Scientist: The target is a carboxymuconolactone decarboxylase family protein from Actinomycetota, and the binder is a nanobody, numbered sequentially along its chain.

Target: MGAAMAENGEKVMGRFLGAENVERGQAFLEALDPELHRYVIEFVYGQVYSGDVLDPKTRALCTVAMLACLDQQLQLAVYARSARRLGASEDEIREVLRQVAVYGGFPCAWNALATMKRALANAPDISA

Starting design: EVQLVESGGGLVQAGGSLRLSCVASGIINSLDAAAWYRQPPGNERDWVATIYLDVPVYADSVKGRFTVSRDNAKNTLYLQMNSLEPEDTATYYCWDQFSDIWGQGTLVTVSS

Predicted complex (target, then binder):
């Protein structure tokens, strides 16, 4: 039961973050806290992010909006790249971050736009 | 454009020490979440140490021997490597999590 859930969680995590990033990131998270790492694999990816009502691109854009509003810049960088992997354009991500100003406030929106620029530095030009 | 530059690698005898530096510039204006990885000859790139919100975390193989640290004023990440062993021979890479940018690497060779 737990082994099957962990395998599903790793597969789903790979879908959002890229297989190579899952492999590299897990050693750090395991070293930081094995129990919280297990919850991320089994609950976050194995259950919540395994839902199929939202397509993965939509789910990633929602995640970007939530992290931006919460001013969680490190995780926002990860999910901006995830959204790109799943087919979101840089313009779509920028549009989501403008909406952050309405409910997260302008400081959160400006922080998130700066983080997006840094997170996507190896991607096509995102400037206007 | 190179935005992470590692230095300090070289040849050292077993039991010796080296200090690696990684200087960030350009879009990488801080190293709040940054890491060292190493690639032994003919092998995959392995995680060595991370600094995350000023908290260092280490791979088991280097605990007690290596220390990662950061100098905000110099925008530099350091790796102090003590009690070096031949299996520590590798190219060492600096990685910035925010930008997902890697440095070009610095070679460390530990002779017996």
């Amino acid at each position: 039961m737990g082994a099957a859930m962990a395998e599903n969680g790793e597969k789903v995590m790979g879908r959002f973050l890229g297989a190579e990033n899952v492999e590299r990131g897990q050693a750090f998270l395991e070293a930081l806290d094995p129990e919280l790492h297990r919850y991320v694999i089994e609950f976050v990816y194995g259950q919540v992010y395994s839902g199929d009502v939202l397509d993965p691109k939509t789910r990633a854009l929602c995640t970007v909006a939530m992290l931006a509003c919460l001013d969680q810049q490190l995780q926002l960088a990860v999910y901006a790249r995830s959204a790109r992997r799943l087919g979101a354009s840089e313009d779509e991500i920028r549009e989501v971050l403008r909406q952050v100003a309405v409910y997260g406030g302008f400081p959160c929106a400006w922080n998130a736009l700066a983080t997006m620029k840094r997170a996507l530095a190896n991607a096509p030009d995102i400037s206007a | 454009e190179v935005q992470l530059v590692e230095s300090g690698g070289g040849l050292v005898q077993a039991g010796g020490s080296l200090r690696l530096s990684c200087v960030a510039s350009g879009i990488i204006n801080s190293l709040d979440a940054a890491a060292w990885y190493r690639q032994p000859p003919g092998n995959e790139r392995d995680w060595v140490a991370t600094i995350y919100l000023d908290v260092p975390v280490y791979a088991d193989s280097v605990k007690g021997r290596f220390t990662v640290s950061r100098d905000n004023a110099k925008n530099t990440l350091y790796l102090q490597m003590n009690s070096l062993e031949p299996e520590d021979t590798a190219t060492y890479y600096c990685w910035d999590q925010f930008s997902d940018i890697w440095g070009q690497g610095t070679l460390v060779t530990v002779s017996s």

How does it sit?

Colleague: All structures and outcomes here are computed, and none is measured. The nanobody lies across a mostly helical surface. Its Trp47, Thr50, Tyr52 and Val57 gather around target Phe28, while Ala33, Tyr52 and Phe98 meet target Leu74. CDR1 and CDR3 surround target Arg118, which forms a salt bridge with binder Asp96. The CDR3 backbone hydrogen-bonds to target Arg81, and framework Tyr37 and Trp102 rest against target Arg24.

Scientist: What happens with Asp96His, Gln97Tyr and Phe98Tyr together in CDR3?

Colleague: Predicted binding is much weaker, so the start remains the working design. The original residues supply the bridge to target Arg118, backbone bonds to Arg81 and packing around Leu74. The variant has no reliable pose, so I can't describe its contacts or blame any single mutation.

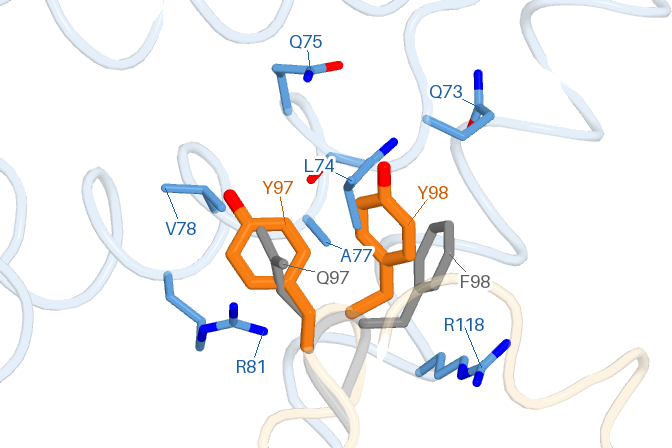
Phe98Tyr and Gln97Tyr, overlaid on the earlier pose near target Leu74, Arg81 and Arg118, with old side chains gray, new ones orange and target residues blue. Each close-up shows one of several predicted models, with close polar atoms joined by dashes; the discussion ignores those that don't recur across predictions.

Scientist: And Ile28Gln, in CDR1?

Colleague: Predicted binding is about the same, and the mutation is left behind. Isoleucine only grazes target Arg118, and glutamine has no lasting contact. Binder Asp96 loses its salt bridge and Ser30 a hydrogen bond to Arg118, while Val57 and Phe98 gain packing, so the shifts may cancel.

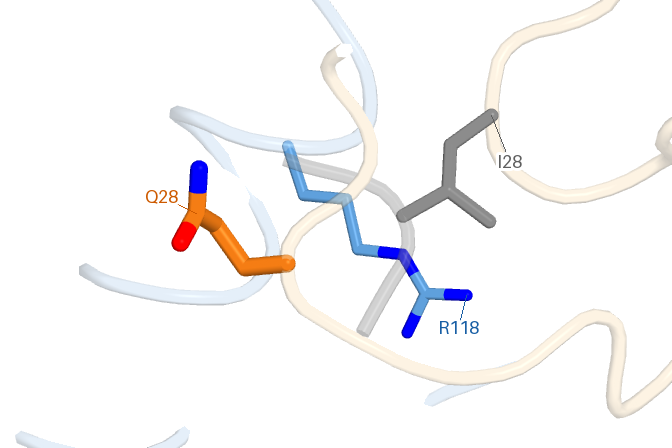
Ile28Gln beside target Arg118.

Scientist: What about Phe98Leu in CDR3?

Colleague: That is computed to be favorable, and it joins the working design. Phenylalanine touches target Gln73, Leu74, Thr115 and Arg118. Leucine keeps just Leu74 and Arg118, along with the backbone bond to Arg81, and binder Val57 now reaches target Leu32. Perhaps a smaller hydrophobic side chain lets the surfaces settle together more comfortably.

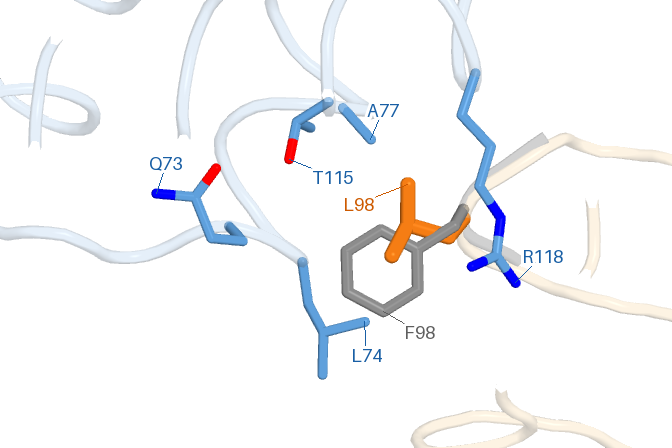
Phe98Leu among target Gln73, Leu74, Thr115 and Arg118.

Scientist: Suppose we combine Ile27Val in CDR1 with Leu53Val and Val57Ile in CDR2.

Colleague: Predicted binding is weaker, so none is kept. Binder position 27 retains target Ala121 but loses Arg118, and position 53 now only brushes Leu74. Position 57, though larger, loses target Leu32 while holding Phe28 and Ala31. Thinner packing is a plausible cause, but the mutations can't be judged separately.

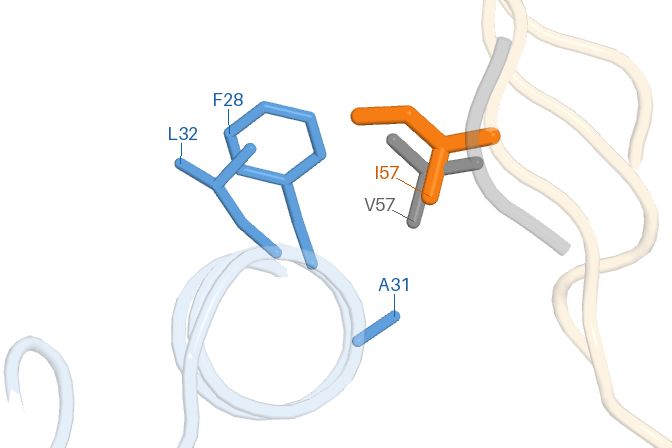
Val57Ile near target Phe28, Ala31 and Leu32.

Scientist: How does Asp32Glu in CDR1 fare?

Colleague: It is computed to be neutral, and aspartate stays. Aspartate has no regular partner on the target, whereas the longer glutamate reaches Leu74. A charged side chain probably gains little by touching a leucine.

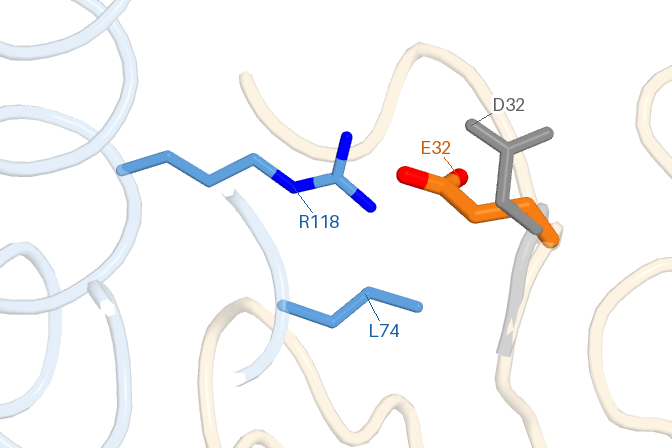
Asp32Glu with target Leu74 and Arg118.

Scientist: What does Asp96Gly do in CDR3?

Colleague: The step is computed to be unfavorable and is dropped. Glycine has no side chain to continue the salt bridge with target Arg118. Binder Asn29 and the Ser30 backbone also lose their hydrogen bonds to that arginine, suggesting that the aspartate helps position it for CDR1.

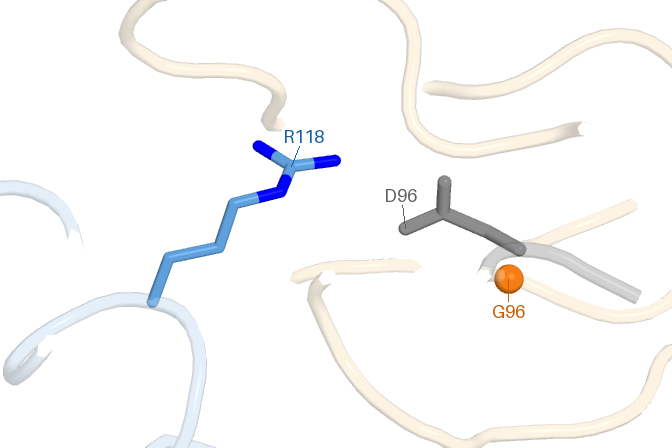
Asp96Gly near target Arg118.

Scientist: And Leu53Val in CDR2 with Asp96Ser and Ser99Ile in CDR3?

Colleague: This set gives weaker predicted binding and isn't adopted. Valine scarcely reaches target Leu74, serine gives up the salt bridge, and isoleucine only skims Arg81, Arg118 and Asn122 where Ser99 rests against Arg118. The same CDR1 hydrogen bonds disappear, and binder Leu98 leaves Leu74. Binder Gln97 gains contacts with Leu74 and Val78, apparently too little to compensate. No mutation is isolated here.

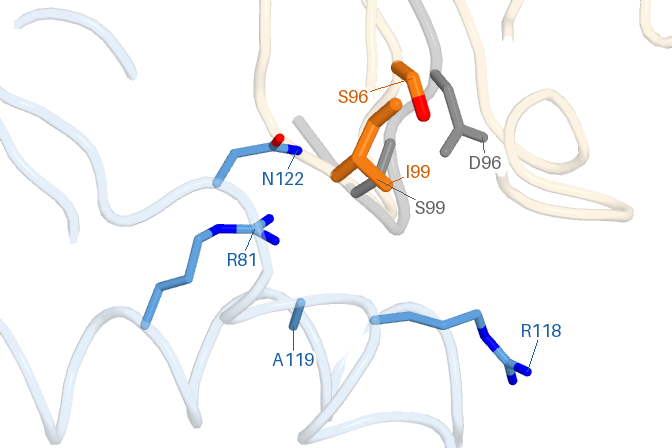
Ser99Ile and Asp96Ser near target Arg81, Arg118 and Asn122.

Scientist: What about Asp96Asn alone?

Colleague: Predicted binding is weaker, so Asp96 remains. Asparagine has nearly the same shape but no charge, and it makes no sustained target contact. Binder Ile27 loses its packing against target Arg118, and Asn29 and the Ser30 backbone lose their bonds to it. Together with the glycine result, this suggests the charge matters in this design.

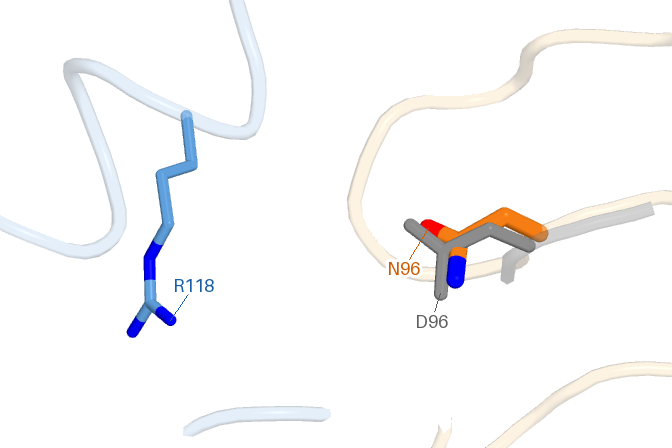
Asp96Asn near target Arg118.

Scientist: Then Asn29Asp, in CDR1?

Colleague: Predicted binding is essentially unchanged, and we keep asparagine. Its hydrogen bond to target Arg118 becomes a salt bridge. The charges suit each other, but the cost of pulling a carboxylate out of water may offset the gain.

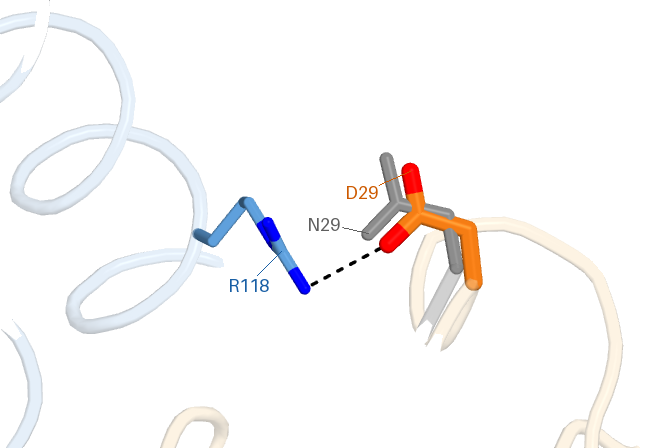
Asn29Asp beside target Arg118.

Scientist: How about Ala33Tyr in the same loop?

Colleague: The computed effect is neutral, so alanine stays. Both residues touch target Leu74. With the ring present, binder Gln97 also meets Leu74, but Leu53 loses it and Tyr52 loses its hydrogen bond to target Gln75. The extra bulk seems merely to redistribute contacts.

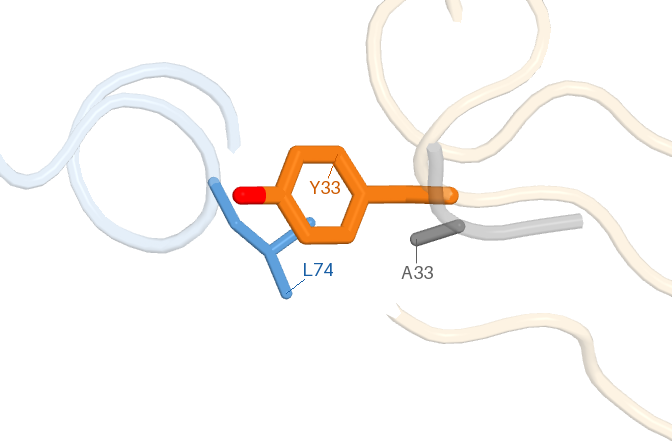
Ala33Tyr against target Leu74.

Scientist: What comes of Ser99Thr in CDR3?

Colleague: Predicted binding is stronger, and Thr99 enters the working design. Like serine, it lies against target Arg118. Its added methyl group might improve the fit or steady the loop, but the contacts don't explain the gain. The Asp96 salt bridge and the Ser30 backbone bond to Arg118 actually disappear, so neither is indispensable in every setting.

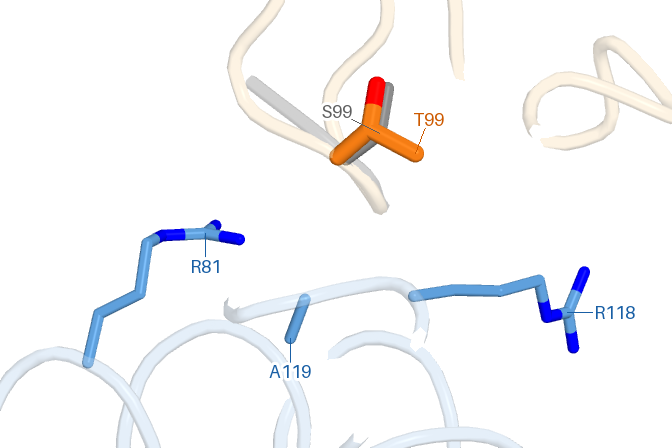
Ser99Thr near target Arg81, Arg118 and Ala119.

Scientist: With threonine in place, what does Asp32Glu do?

Colleague: Predicted binding again holds level, and the mutation is set aside. As before, glutamate extends to target Leu74 where aspartate has no stable contact, with no evident benefit.

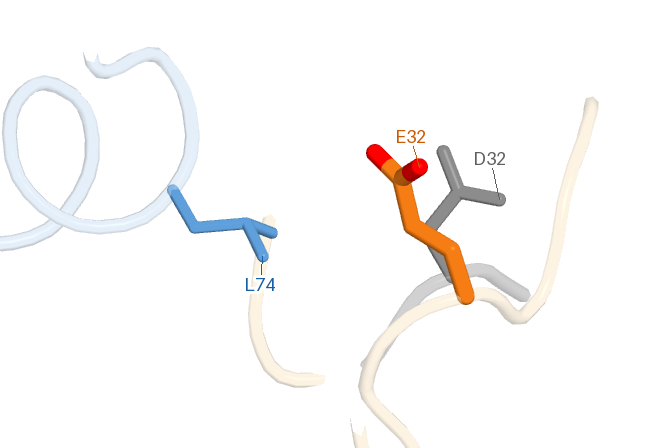
Asp32Glu beside target Leu74.

Scientist: And Tyr52Lys, in CDR2?

Colleague: It is computed to make little difference, so tyrosine remains. Lysine loses the hydrogen bond to target Gln75 but still lies against Phe28 and Leu74, presumably using its long hydrocarbon stem. In the framework, Tyr37 gains a hydrogen bond to target Arg24, and Trp47 shifts from Phe28 toward Glu23 and Arg24.

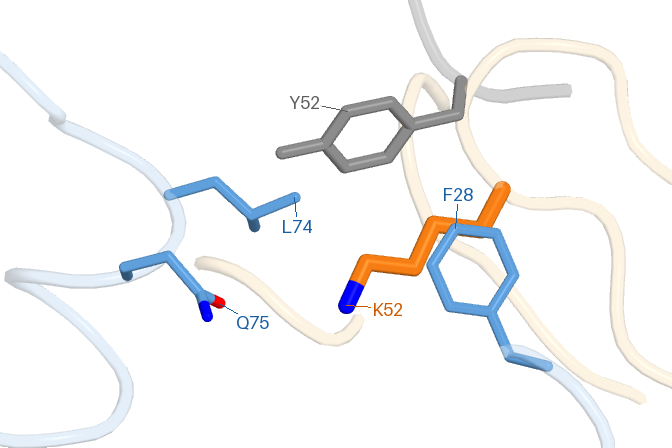
Tyr52Lys with target Phe28, Leu74 and Gln75.

Scientist: What happens with Leu98Tyr in CDR3?

Colleague: That is computed to be strongly unfavorable, and leucine is retained. Tyrosine keeps target Leu74, Arg118 and the backbone bond to Arg81, and even adds Gln73, so the contacts alone don't account for the drop. Since leucine also outperforms phenylalanine, I infer that a ring fits poorly here, and a partly buried hydroxyl could add to the cost.

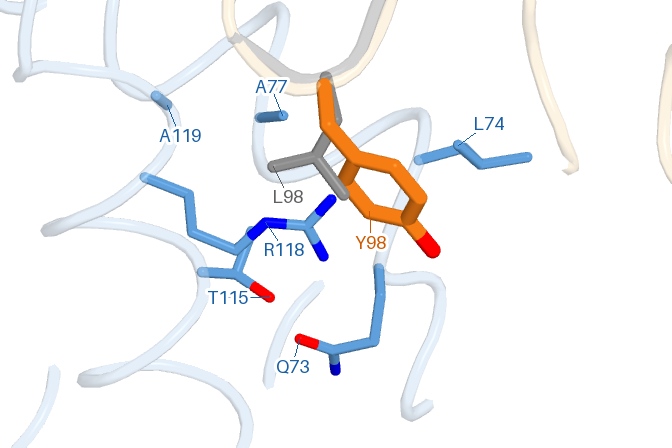
Leu98Tyr among target Gln73, Leu74, Thr115 and Arg118.

Scientist: How does Thr50Phe in CDR2 turn out?

Colleague: It makes predicted binding stronger and is carried forward. Threonine touches only target Phe28, while phenylalanine spans Phe28 and Arg24. An aromatic ring suits both a neighboring ring and the flat, charged end of an arginine, which may explain the gain. Binder Tyr37 switches from packing against Arg24 to hydrogen-bonding with it, and Glu44 no longer sits close to the like-charged target Glu23. At target Leu74, binder Asp32 takes over from Ala33.

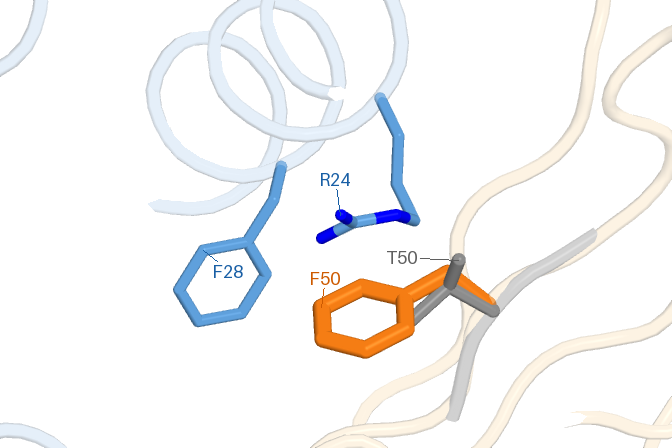
Thr50Phe with target Arg24 and Phe28, the old binder overlaid on the new pose.

Scientist: And Gln97Glu in CDR3?

Colleague: Predicted binding stays about the same, so glutamine stays too. Its hydrogen bond to target Arg24 becomes a salt bridge, while the Val78 contact and the backbone bond to Arg81 persist. Binder Asp32 slips off target Leu74. Charging an existing polar contact seems to add little by itself.

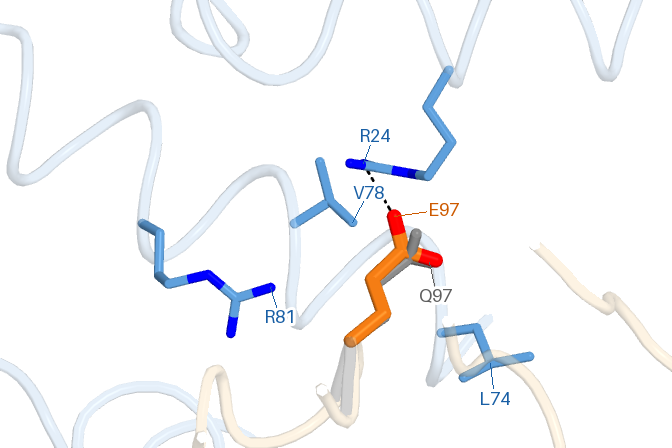
Gln97Glu among target Arg24, Leu74, Val78 and Arg81.

Scientist: What about Asn29Asp on this working design?

Colleague: Once more it is computed to be neutral and isn't taken up. A salt bridge replaces the hydrogen bond to target Arg118, just as it does earlier.

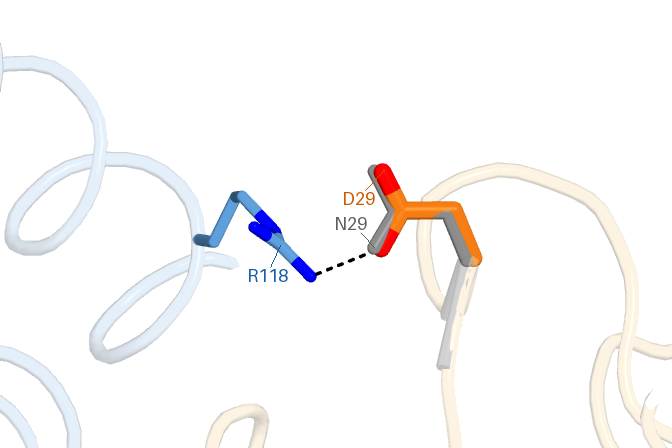
Asn29Asp next to target Arg118.

Scientist: How does Tyr52Leu in CDR2 compare?

Colleague: Here predicted binding is weaker, so we keep Tyr52. Leucine holds target Phe28 but loses Leu74 and the hydrogen bond to Gln75. Binder Val55 gains Phe28, while Asp32 loses Leu74 and Val57 loses target Ala31. Lysine also lacks the Gln75 bond and is tolerated in the earlier design, so the likelier requirement is enough length to span Phe28 and Leu74.

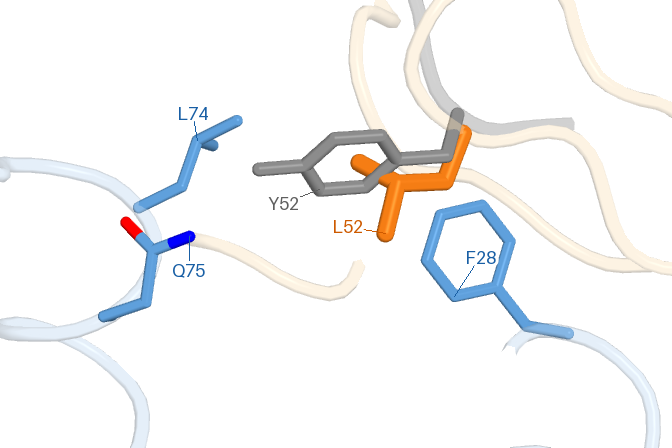
Tyr52Leu with target Phe28, Leu74 and Gln75.

Scientist: And Asn29Asp, Asp32Glu and Gln97Glu together?

Colleague: The combination is computed to be favorable and becomes the working design. Asp29 and Glu97 turn hydrogen bonds into salt bridges with target Arg118 and Arg24, respectively. Glu97 keeps Val78 and Arg81 and adds Leu74. Binder position 32 leaves Leu74 and has no steady partner, while Ala33 returns to Leu74 and Val55 meets target Phe28. Each mutation is neutral when tried alone, so small benefits may be adding up, and none earns the credit individually.

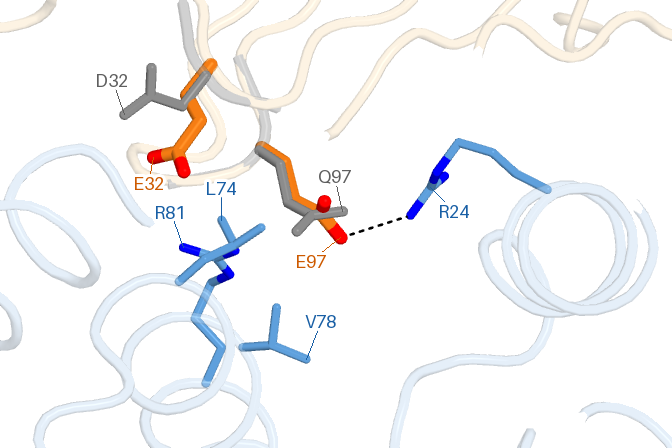
Gln97Glu and Asp32Glu with target Arg24, Leu74, Val78 and Arg81.

Scientist: Which design is best overall?

Colleague: That one, carrying Asn29Asp, Asp32Glu, Thr50Phe, Gln97Glu, Phe98Leu and Ser99Thr. Its predicted binding is much stronger than the starting design's, and its interface is modelled with confidence.

Final design: EVQLVESGGGLVQAGGSLRLSCVASGIIDSLEAAAWYRQPPGNERDWVAFIYLDVPVYADSVKGRFTVSRDNAKNTLYLQMNSLEPEDTATYYCWDELTDIWGQGTLVTVSS

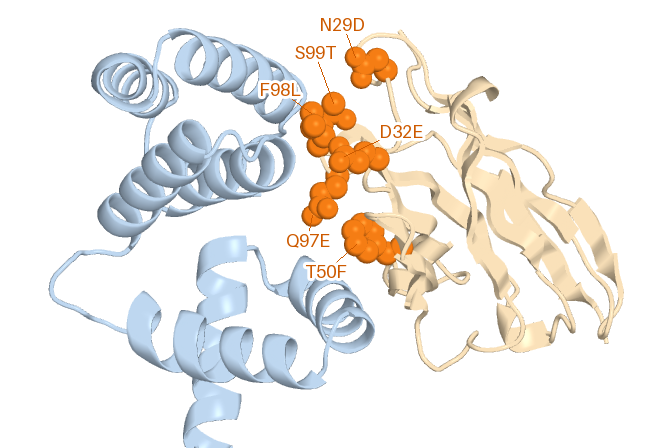
The final complex, with the target pale blue, the binder pale orange and side chains that differ from the start as orange spheres.

Scientist: So what does this target want from a binder?

Colleague: The predictions favor covering target Phe28 and Leu74 while engaging the nearby arginines. That means an aromatic ring at binder position 50, against target Phe28 and Arg24, supported by Tyr37 and Trp47 at Arg24. Position 52 appears to need a long side chain such as tyrosine, reaching both Phe28 and Leu74. In CDR3, they favor leucine at 98 and threonine at 99, with the backbone of 97 and 98 bonding to target Arg81. Acidic residues at 29 and 97, facing target Arg118 and Arg24, are favored as a set with Glu32.

They disfavor an aromatic ring at binder position 98, especially tyrosine, and leucine at 52. They also argue for keeping Asp96, since every variant replacing it has weaker predicted binding, even though its salt bridge is absent from the final model. Finally, an added contact or a lone new salt bridge is no guarantee of a predicted gain on this surface.